# Designing a Minibinder Against an SRPBCC Family Protein

The target is an SRPBCC family protein from Mycobacteroides abscessus.

Target sequence: MVTSTVARVPVAAPAGVLWEVLAQHEQMTDWFPARKVRLERAGKPERNGVGAIRAIHTLGPAAREEIIAYEPTRLIAYRLLSGLPFRDYQGQAEAAPHPDGCTLTWTISFTEIIPGSRVIVAAMARRLAKGAAREAERLHSQTAC

Starting binder sequence: MLTEEEREVAKEIFRRAVEKYGPEAEAAFRAALDLAKKAGKNVDDPDDYELLAIIAFFSFIYKKEYS

Folding the sequences together gives this model.
């Protein structure tokens, strides 16, 4: 059954700062608990953009994700190629700017094949959104001073 | 952070994996927990390594079923 989850968090940093966090694939380990992230394939025309494949190493096979949408300061989307037991897995992180910063919305959709995995993916979406938001705020506080 | 409900769901996933794959599944989960703890610099919140361990355990399931 196809399912989706949405995590939405406020970010006390401009959408442009959040974008740097979201778009710098190899720096994901600064805010997400992975061992390393390698850029397996560069995108075109942008290295981190559409067509890029990021390999996220935790344990066992890397989770390999292809970037499928790349709209600087606004939205990045990706699909899972291999490494985790989900079908039709797509994720999207979108920034909505406002005067006090931005709002980050992280959506993940997939076909559930392991009963209950939707609940775990929801926890993952929350962790991704919270981690990216906190990292953007940390970076913003450094540059604002 | 995993809620209590989310932990109970994770326990059920683990139980079913042990039913299906035997002691190899238990060993895989224990290894995932050890690796999550040893990833120290990327796990500054104790709640993170439970989630990381569960994700790493999904990689074991992927390897058994889909690789």
């Amino acid at each position: 059954m196809v399912t989706s989850t949405v995590a939405r968090v406020p970010v006390a940093a401009p959408a442009g700062v959040l974008w740097e966090v979201l778009a710098q694939h190899e720096q994901m380990t600064d805010w997400f608990p992975a061992r390393k992230v390698r850029l397996e394939r560069a995108g075109k025309p942008e290295r981190n953009g559409v067509g890029a494949i990021r390999a996220i190493h935790t344990l066992g096979p890397a989770a390999r994700e292809e970037i499928i949408a790349y709209e600087p300061t606004r939205l990045i989307a990706y699909r899972l190629l291999s490494g985790l037991p989900f079908r039709d897995y797509q994720g999207q992180a979108e920034a909505a700017p406002h005067p006090d910063g931005c709002t980050l919305t992280w959506t993940i959709s997939f076909t559930e094949i392991i009963p209950g995995s939707r609940v775990i993916v929801a926890a993952m979406a929350r962790r991704l959104a919270k981690g990216a938001a906190r990292e953007a705020e940390r970076l913003h506080s450094q540059t604002a001073c | 952070m995993l809620t209590e409900e989310e932990r109970e769901v994770a326990k059920e996933i683990f139980r079913r994996a042990v039913e299906k794959y035997g002691p190899e599944a238990e060993a895989a989960f224990r290894a995932a927990l050890d690796l999550a703890k040893k990833a120290g610099k990327n796990v500054d919140d104790p709640d993170d390594y439970e989630l990381l361990a569960i994700i790493a355990f999904f990689s074991f399931i992927y390897k058994k079923e889909y690789s």

The structures and all effects on binding described here are computed by a structure prediction model; they are plausible guesses, not measurements.

## 1. Leu35 to Asp

True or false: compared with the current lead, here the starting binder, Leu35 to Asp changes binding to the target very little.

Prediction: False; binding improves, and this variant becomes the current lead. Position 35 is on the binder's second helix, where Leu35 rests against the target's Leu59. Asp35 hardly meets that residue. Elsewhere, the binder's Phe58 gains the target's Ile114 and its Tyr62 gains Ile113, while Ala56 lets go of Leu59. The apolar contact at position 35 seems dispensable, but the contacts do not clearly explain the gain.

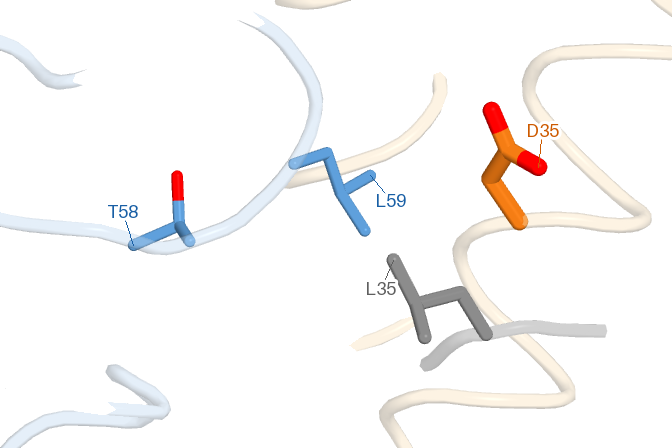
Close-up of Leu35 to Asp with the target's Thr58 and Leu59; the old side chain is gray, the new one orange and the target's residues blue. Only one of the repeated predictions is pictured each time, with dashes for its possible hydrogen bonds; some don't hold up in repeat predictions, and the text doesn't count them.

## 2. Val9 to Ala

What is the expected affinity change for the Val9 to Ala variant?

Prediction: A decrease; the current lead stays. Val9, on the binder's first helix, lies against the target's Gly116 and Val119. The smaller Ala9 keeps Val119 but loses Gly116. The binder's Arg16 also loses its side-chain hydrogen bond to the backbone of the target's Pro115. A likely reason is that alanine covers less of this apolar surface.

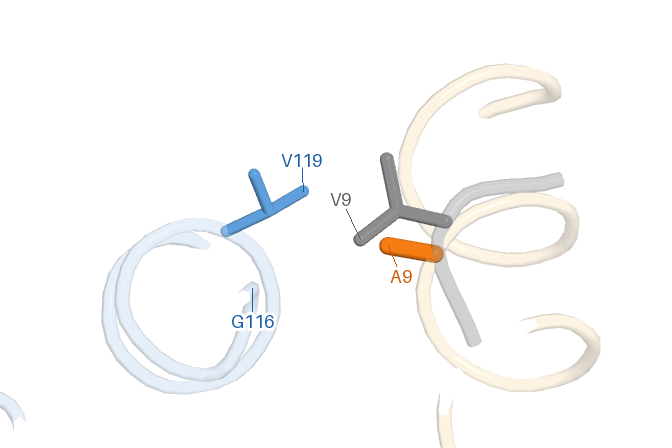
Close-up of Val9 to Ala with the target's Gly116 and Val119.

## 3. Arg16 to Tyr, Ala32 to Gly, Ile54 to Met and Phe58 to Tyr

How would binding to the target shift if the binder took on these four substitutions together?

Prediction: It would likely weaken, and by a lot; the lead is unchanged. On the first helix, Tyr16 has no steady contact in place of Arg16's hydrogen bond to the backbone of the target's Pro115. Met54 still meets Ile120, and Tyr58 touches the same target residues as Phe58 did. Position 32 is marginal either way. The whole binder also settles differently on the target. The lost hydrogen bond may contribute, but the four effects cannot be separated.

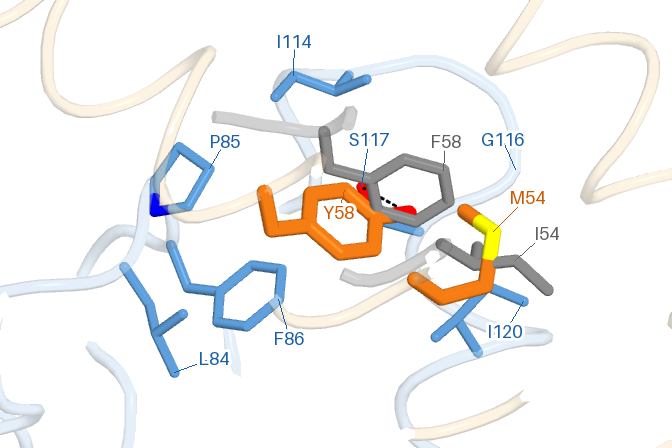
Close-up of Phe58 to Tyr and Ile54 to Met with the target's Leu84, Pro85, Phe86, Ile114, Gly116, Ser117 and Ile120.

## 4. Leu33 to Glu, Val43 to Ala, Phe58 to Tyr and Ile61 to Leu

True or false: compared with the current lead, this four-part variant changes binding to the target very little.

Prediction: False; binding deteriorates, and the lead stands. Positions 33 and 43 have no steady contact with the target before or after. On the third helix, Leu61 keeps Ile61's contact with the target's Ile114, while Tyr58 loses Phe86. Arg16's hydrogen bond to the backbone of Pro115 goes too. Tyrosine's added polar group may suit this largely apolar patch less well than phenylalanine, though the combination leaves that unproven.

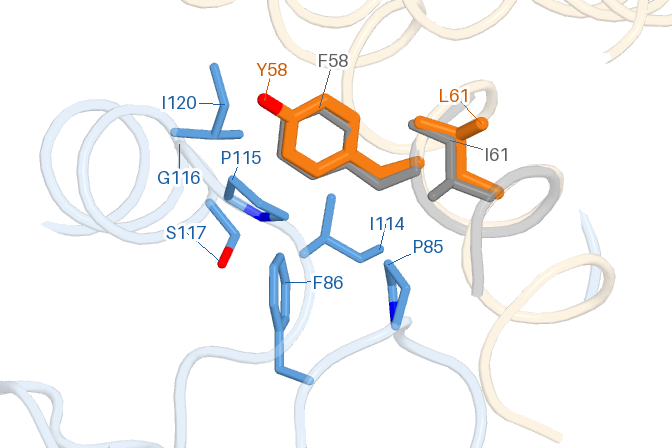
Close-up of Phe58 to Tyr and Ile61 to Leu with the target's Pro85, Phe86, Ile114, Pro115, Gly116, Ser117 and Ile120.

## 5. Leu2 to Ile, Val9 to Pro and Arg16 to Ile

What is the expected affinity change for the variant carrying these three substitutions?

Prediction: A large decrease; the lead is kept. Pro9 loses Val9's contacts with the target's Gly116 and Val119. Ile16 trades a hydrogen bond for apolar contact with Ile120. The binder shifts, and its Glu6 loses both Val119 and the salt bridge with the target's Arg126. New contacts from the binder's Ile13, Lys41 and Asp47 do not make up for this. Proline tends to disrupt helices, so Pro9 is a plausible culprit, but not an isolated one.

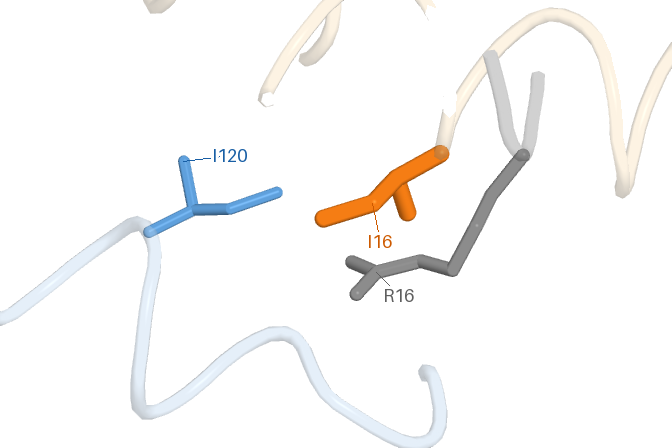
Close-up of Arg16 to Ile with the target's Ile120, the old binder laid onto the new pose.

## 6. Asp48 to Asn

How would binding to the target shift if the binder took on Asp48 to Asn?

Prediction: It would likely weaken, so the lead remains. Asp48, on the third helix, touches the target's Pro33 and forms a salt bridge with its Arg127. Asn48 is almost the same size and still meets Pro33, but it has no negative charge and loses Arg127. With only this residue altered, the missing charge is the likeliest reason.

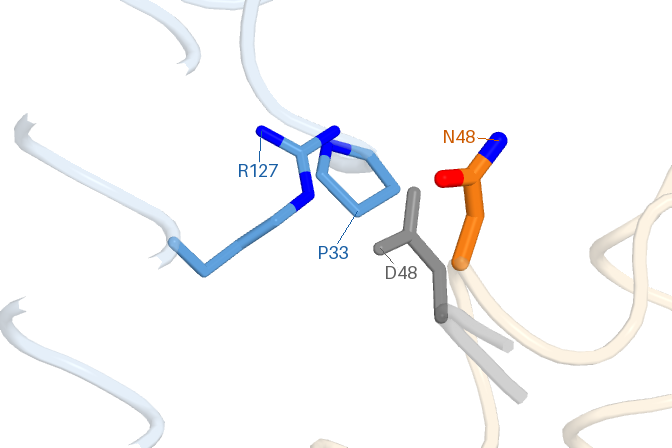
Close-up of Asp48 to Asn with the target's Pro33 and Arg127.

## 7. Ser59 to Val

True or false: compared with the current lead, Ser59 to Val changes binding to the target very little.

Prediction: False; binding deteriorates, and the lead holds. Ser59 sits on the third helix against the target's Pro85. Val59 keeps that contact and adds Pro61, yet the neighbouring Phe58 no longer reaches the target's Phe86. That is the only visible cost, and it may not be the whole explanation. More apolar contact at one position does not guarantee a better prediction.

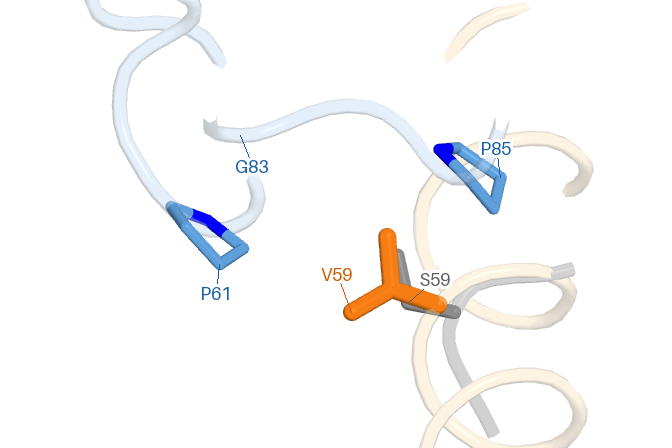
Close-up of Ser59 to Val with the target's Pro61, Gly83 and Pro85.

## 8. Ala36 to Tyr

What is the expected affinity change for the Ala36 to Tyr variant?

Prediction: A decrease; the lead does not change. Ala36, on the second helix, only grazes the target's Leu59. Tyr36 makes fuller contact with Leu59, Pro33 and Arg35, but the binder moves on the target. Its Ile13 then loses Gly116, Leu51 loses Ala123 and Leu52 loses Thr58. The bulky ring is probably too large for this spot without disturbing contacts elsewhere.

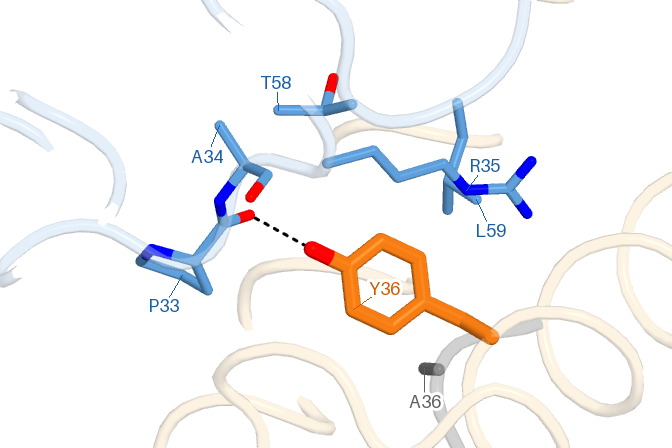
Close-up of Ala36 to Tyr with the target's Pro33, Ala34, Arg35, Thr58 and Leu59, the old binder laid onto the new pose.

## 9. Phe58 to Ala

How would binding to the target shift if the binder took on Phe58 to Ala?

Prediction: It would likely weaken, and the lead stays in place. Phe58, on the third helix, spans the target's Pro85, Phe86, Ile114, Ser117 and Ile120. Ala58 only brushes three of them. The binder's Leu2 gains Ala123, a small return. The likely reason is the loss of a large apolar side chain with nothing to fill its space.

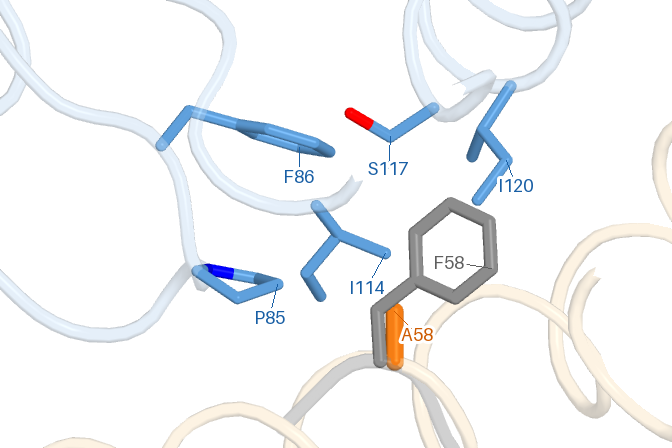
Close-up of Phe58 to Ala with the target's Pro85, Phe86, Ile114, Ser117 and Ile120.

## 10. Thr3 to Ile, Glu6 to Ala and Asp48 to Glu

True or false: compared with the current lead, this three-part variant changes binding to the target very little.

Prediction: False; binding deteriorates badly, and the lead is retained. On the first helix, Ala6 cannot keep Glu6's salt bridge with the target's Arg126. Glu48 preserves the salt bridge with Arg127 but loses Pro33. Thr3 had only a slight contact with Arg126, and Ile3 has none. The binder also shifts. Losing the charge at position 6 is a reasonable suspect, though the substitutions were not tested apart.

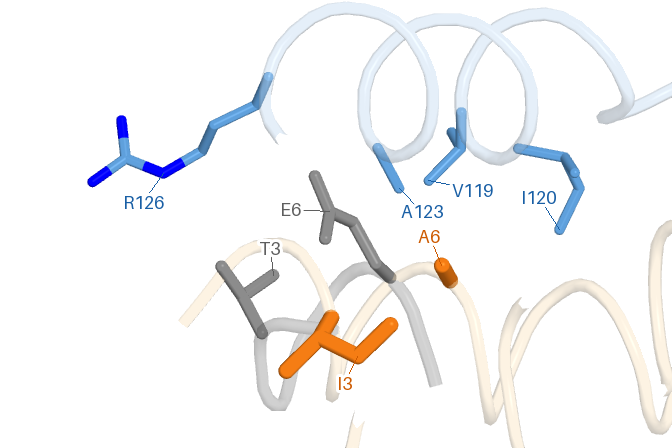
Close-up of Glu6 to Ala and Thr3 to Ile with the target's Val119, Ile120, Ala123 and Arg126.

## 11. Tyr66 to Glu

What is the expected affinity change for the Tyr66 to Glu variant?

Prediction: A decrease; the lead is the same as before. Tyr66, near the end of the third helix, rests on the target's Ile113. Glu66 has no steady contact, and the binder shifts, with Ile13, Leu51 and Phe58 each losing a target neighbour. Charged glutamate is probably a poor substitute for an aromatic ring beside an isoleucine.

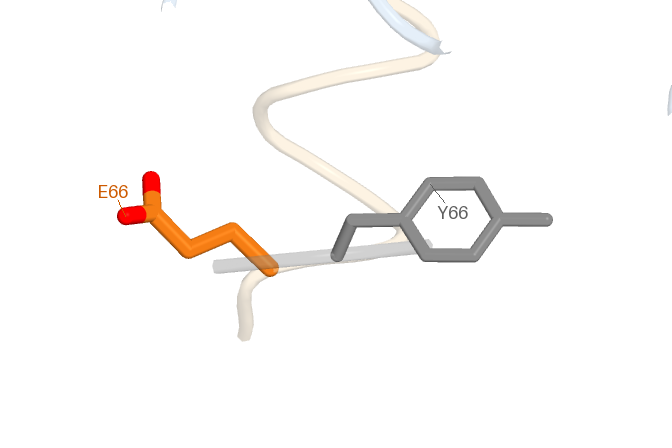
Close-up of Tyr66 to Glu, the old binder laid onto the new pose, with no target residue close enough to be drawn.

## 12. Leu52 to Ala

How would binding to the target shift if the binder took on Leu52 to Ala?

Prediction: It would likely weaken; the lead carries on. Leu52, on the third helix, meets the target's Pro33, Thr58 and Leu59. Ala52 reaches only Pro33. The binder shifts, and although its Asp35 gains a salt bridge with the target's Arg35, its Ile54 loses Ile120. The shorter side chain probably leaves apolar surface uncovered, which the new salt bridge does not offset.

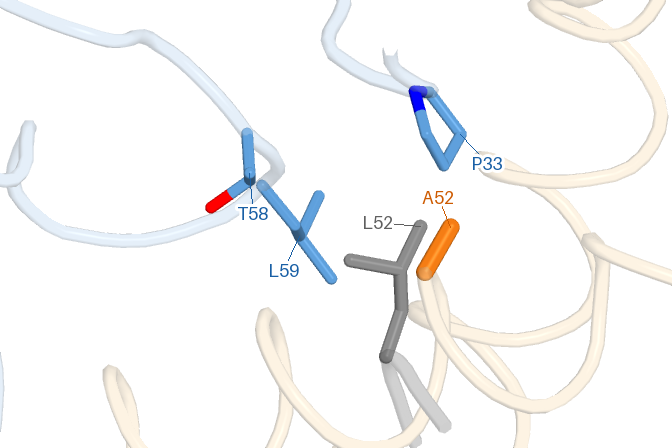
Close-up of Leu52 to Ala with the target's Pro33, Thr58 and Leu59.

## 13. Glu6 to Asp, Val9 to Ala, Gly40 to Leu and Phe58 to Gln

True or false: compared with the current lead, this four-part variant changes binding to the target very little.

Prediction: False; binding improves, and this becomes the current lead. Asp6 keeps the salt bridge with the target's Arg126. Ala9 keeps Val119 but not Gly116, and Gln58 retains just Pro85 and Ile114. In the loop after the second helix, Leu40 meets Ala34, where Gly40 had no steady contact. The binder's Ala36 and Ala56 now rest on Leu59. Leu40's added apolar contact may help, but the gain belongs to the set; Val9 to Ala alone was predicted to hurt in the earlier lead.

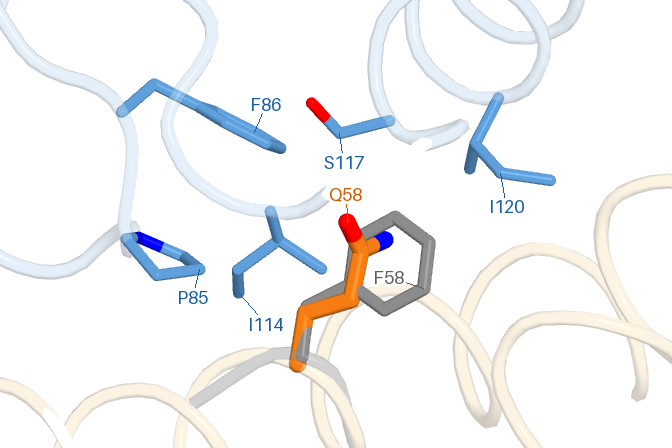
Close-up of Phe58 to Gln with the target's Pro85, Phe86, Ile114, Ser117 and Ile120.

## 14. Arg16 to Tyr, Ile54 to Met and Tyr62 to Lys

What is the expected affinity change for the variant with these three substitutions?

Prediction: A decrease; the lead stays put. Tyr16 and Met54 keep the contacts of the residues they replace, with the target's Pro115 and Ile120 respectively. On the third helix, Lys62 loses Tyr62's hydrogen bond to the target's Arg87, though it still touches Pro85 and Ile113. Placing a positive charge near Arg87 is a likely drawback, but the other two substitutions may matter as well.

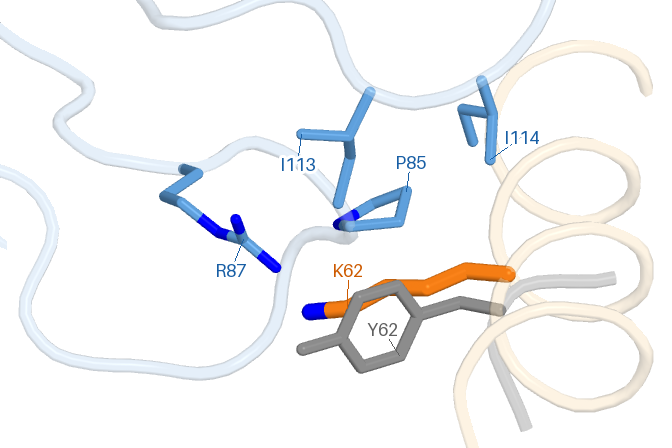
Close-up of Tyr62 to Lys with the target's Pro85, Arg87, Ile113 and Ile114.

## 15. Met1 to Gly, Val43 to Thr and Tyr62 to Asp

How would binding to the target shift if the binder took on these three substitutions?

Prediction: It would probably strengthen, making this the current lead. Asp62 gives up Ile113 but forms a salt bridge with the target's Arg87. In the loop, Thr43 now rests on Pro33, and the neighbouring Asn42 gains side-chain hydrogen bonds to the backbone of the target's Phe32 and Ala34. Position 1 has only slight contact either way. Opposite charges at Asp62 and Arg87 offer a plausible reason, with the loop contacts perhaps sharing the credit.

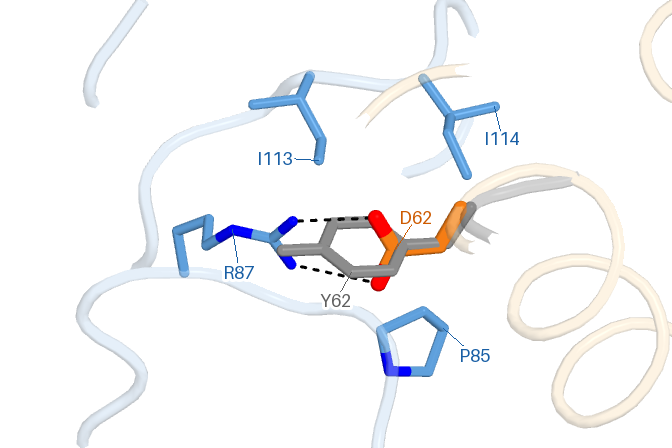
Close-up of Tyr62 to Asp with the target's Pro85, Arg87, Ile113 and Ile114.

## 16. Ala36 to Val, Ile55 to Met and Gln58 to Phe

True or false: compared with the current lead, this three-part variant changes binding to the target very little.

Prediction: False; binding deteriorates sharply, and the lead is not replaced. Val36 still meets the target's Leu59, Met55 adds Ile120, and Phe58 regains Phe86, Ser117 and Ile120. Against that, the binder's Leu40 leaves Thr58 and Leu59, and Asn42 loses its hydrogen bond to the backbone of Thr29. The contacts do not account for so large a drop.

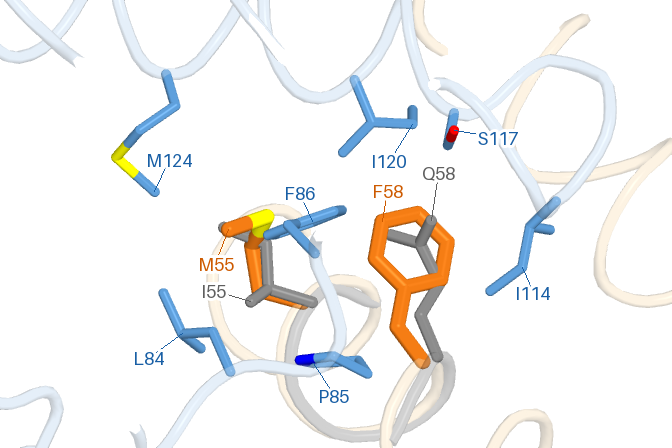
Close-up of Gln58 to Phe and Ile55 to Met with the target's Leu84, Pro85, Phe86, Ile114, Ser117, Ile120 and Met124.

## 17. Ala9 to Ser, Gln58 to Val and Tyr66 to Arg

What is the expected affinity change for the variant carrying this trio?

Prediction: A decrease; the lead survives. Ser9 gains a side-chain hydrogen bond to the backbone of the target's Gly116 and keeps Val119. Val58 loses Ile114. Arg66 gives up Tyr66's contacts with Ile113 and Ile114 and brings a positive charge close to the target's Arg87. That repulsion is a likely handicap, though its share cannot be isolated.

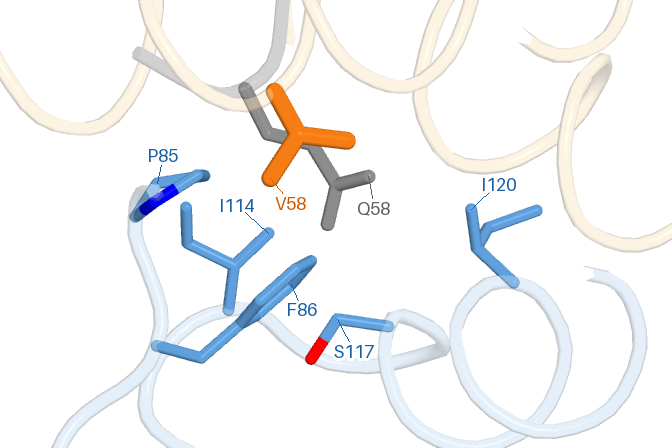
Close-up of Gln58 to Val with the target's Pro85, Phe86, Ile114, Ser117 and Ile120.

## 18. Ile13 to Val, Arg16 to Glu, Leu40 to Val and Gln58 to Met

How would binding to the target shift if the binder took on these four substitutions?

Prediction: It would likely weaken, so the lead is again kept. Val13 loses Ile13's firm contacts with the target's Gly116 and Ile120. Glu16 loses Arg16's hydrogen bond to the backbone of Pro115. Val40 gains Pro33 but no longer reaches Thr58 or Leu59. Met58, by contrast, touches more of the target than Gln58. Shorter apolar side chains at 13 and 40 may cost contact, but the four effects remain entangled.

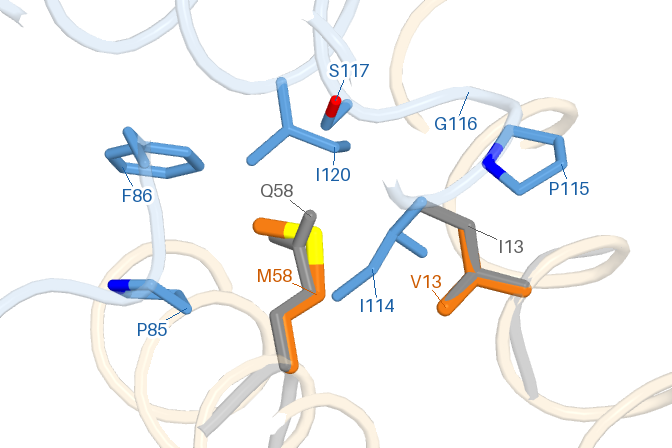
Close-up of Gln58 to Met and Ile13 to Val with the target's Pro85, Phe86, Ile114, Pro115, Gly116, Ser117 and Ile120.

## What does this target want from a binder?

The best design overall is the variant with Gly1, Thr43 and Asp62, built on the earlier gains. It is predicted to bind far better than the starting binder.

Final binder sequence: GLTEEDREAAKEIFRRAVEKYGPEAEAAFRAALDDAKKALKNTDDPDDYELLAIIAFQSFIDKKEYS

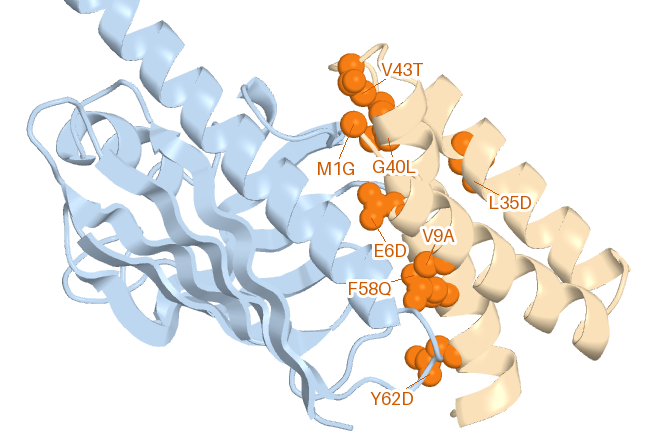
The whole final complex, with the target pale blue, the binder pale orange and the side chains that differ from the start shown as orange spheres.

The predictions favor acids facing the target's arginines: Asp6 for Arg126, Asp48 for Arg127 and Asp62 for Arg87. The case is clearest at 48, where removing the charge alone hurts. A positive charge near Arg87, at position 62 or 66, appears only in weaker variants.

They also favor apolar side chains of the right size. Leu52 suits Pro33, Thr58 and Leu59, and Tyr66 suits Ile113 and Ile114. Leu40 and Ile13 look useful too, though only combined variants tested them. Ala36 is best left small: tyrosine alone hurts, and valine appears in a much weaker combination.

Position 58 depends on its surroundings. Alanine is a poor replacement for phenylalanine in the earlier lead, yet glutamine belongs to a successful set, and later combinations with phenylalanine, valine or methionine all do worse. Position 9 is similar: alanine hurts alone but is carried in that same set, while proline is best avoided in the helix.

Finally, hydrogen bonds to the target's backbone, from Arg16 to Pro115 and from Asn42 to Thr29, Phe32 and Ala34, seem worth keeping. Adding contacts is not enough if the new side chain disturbs its neighbours.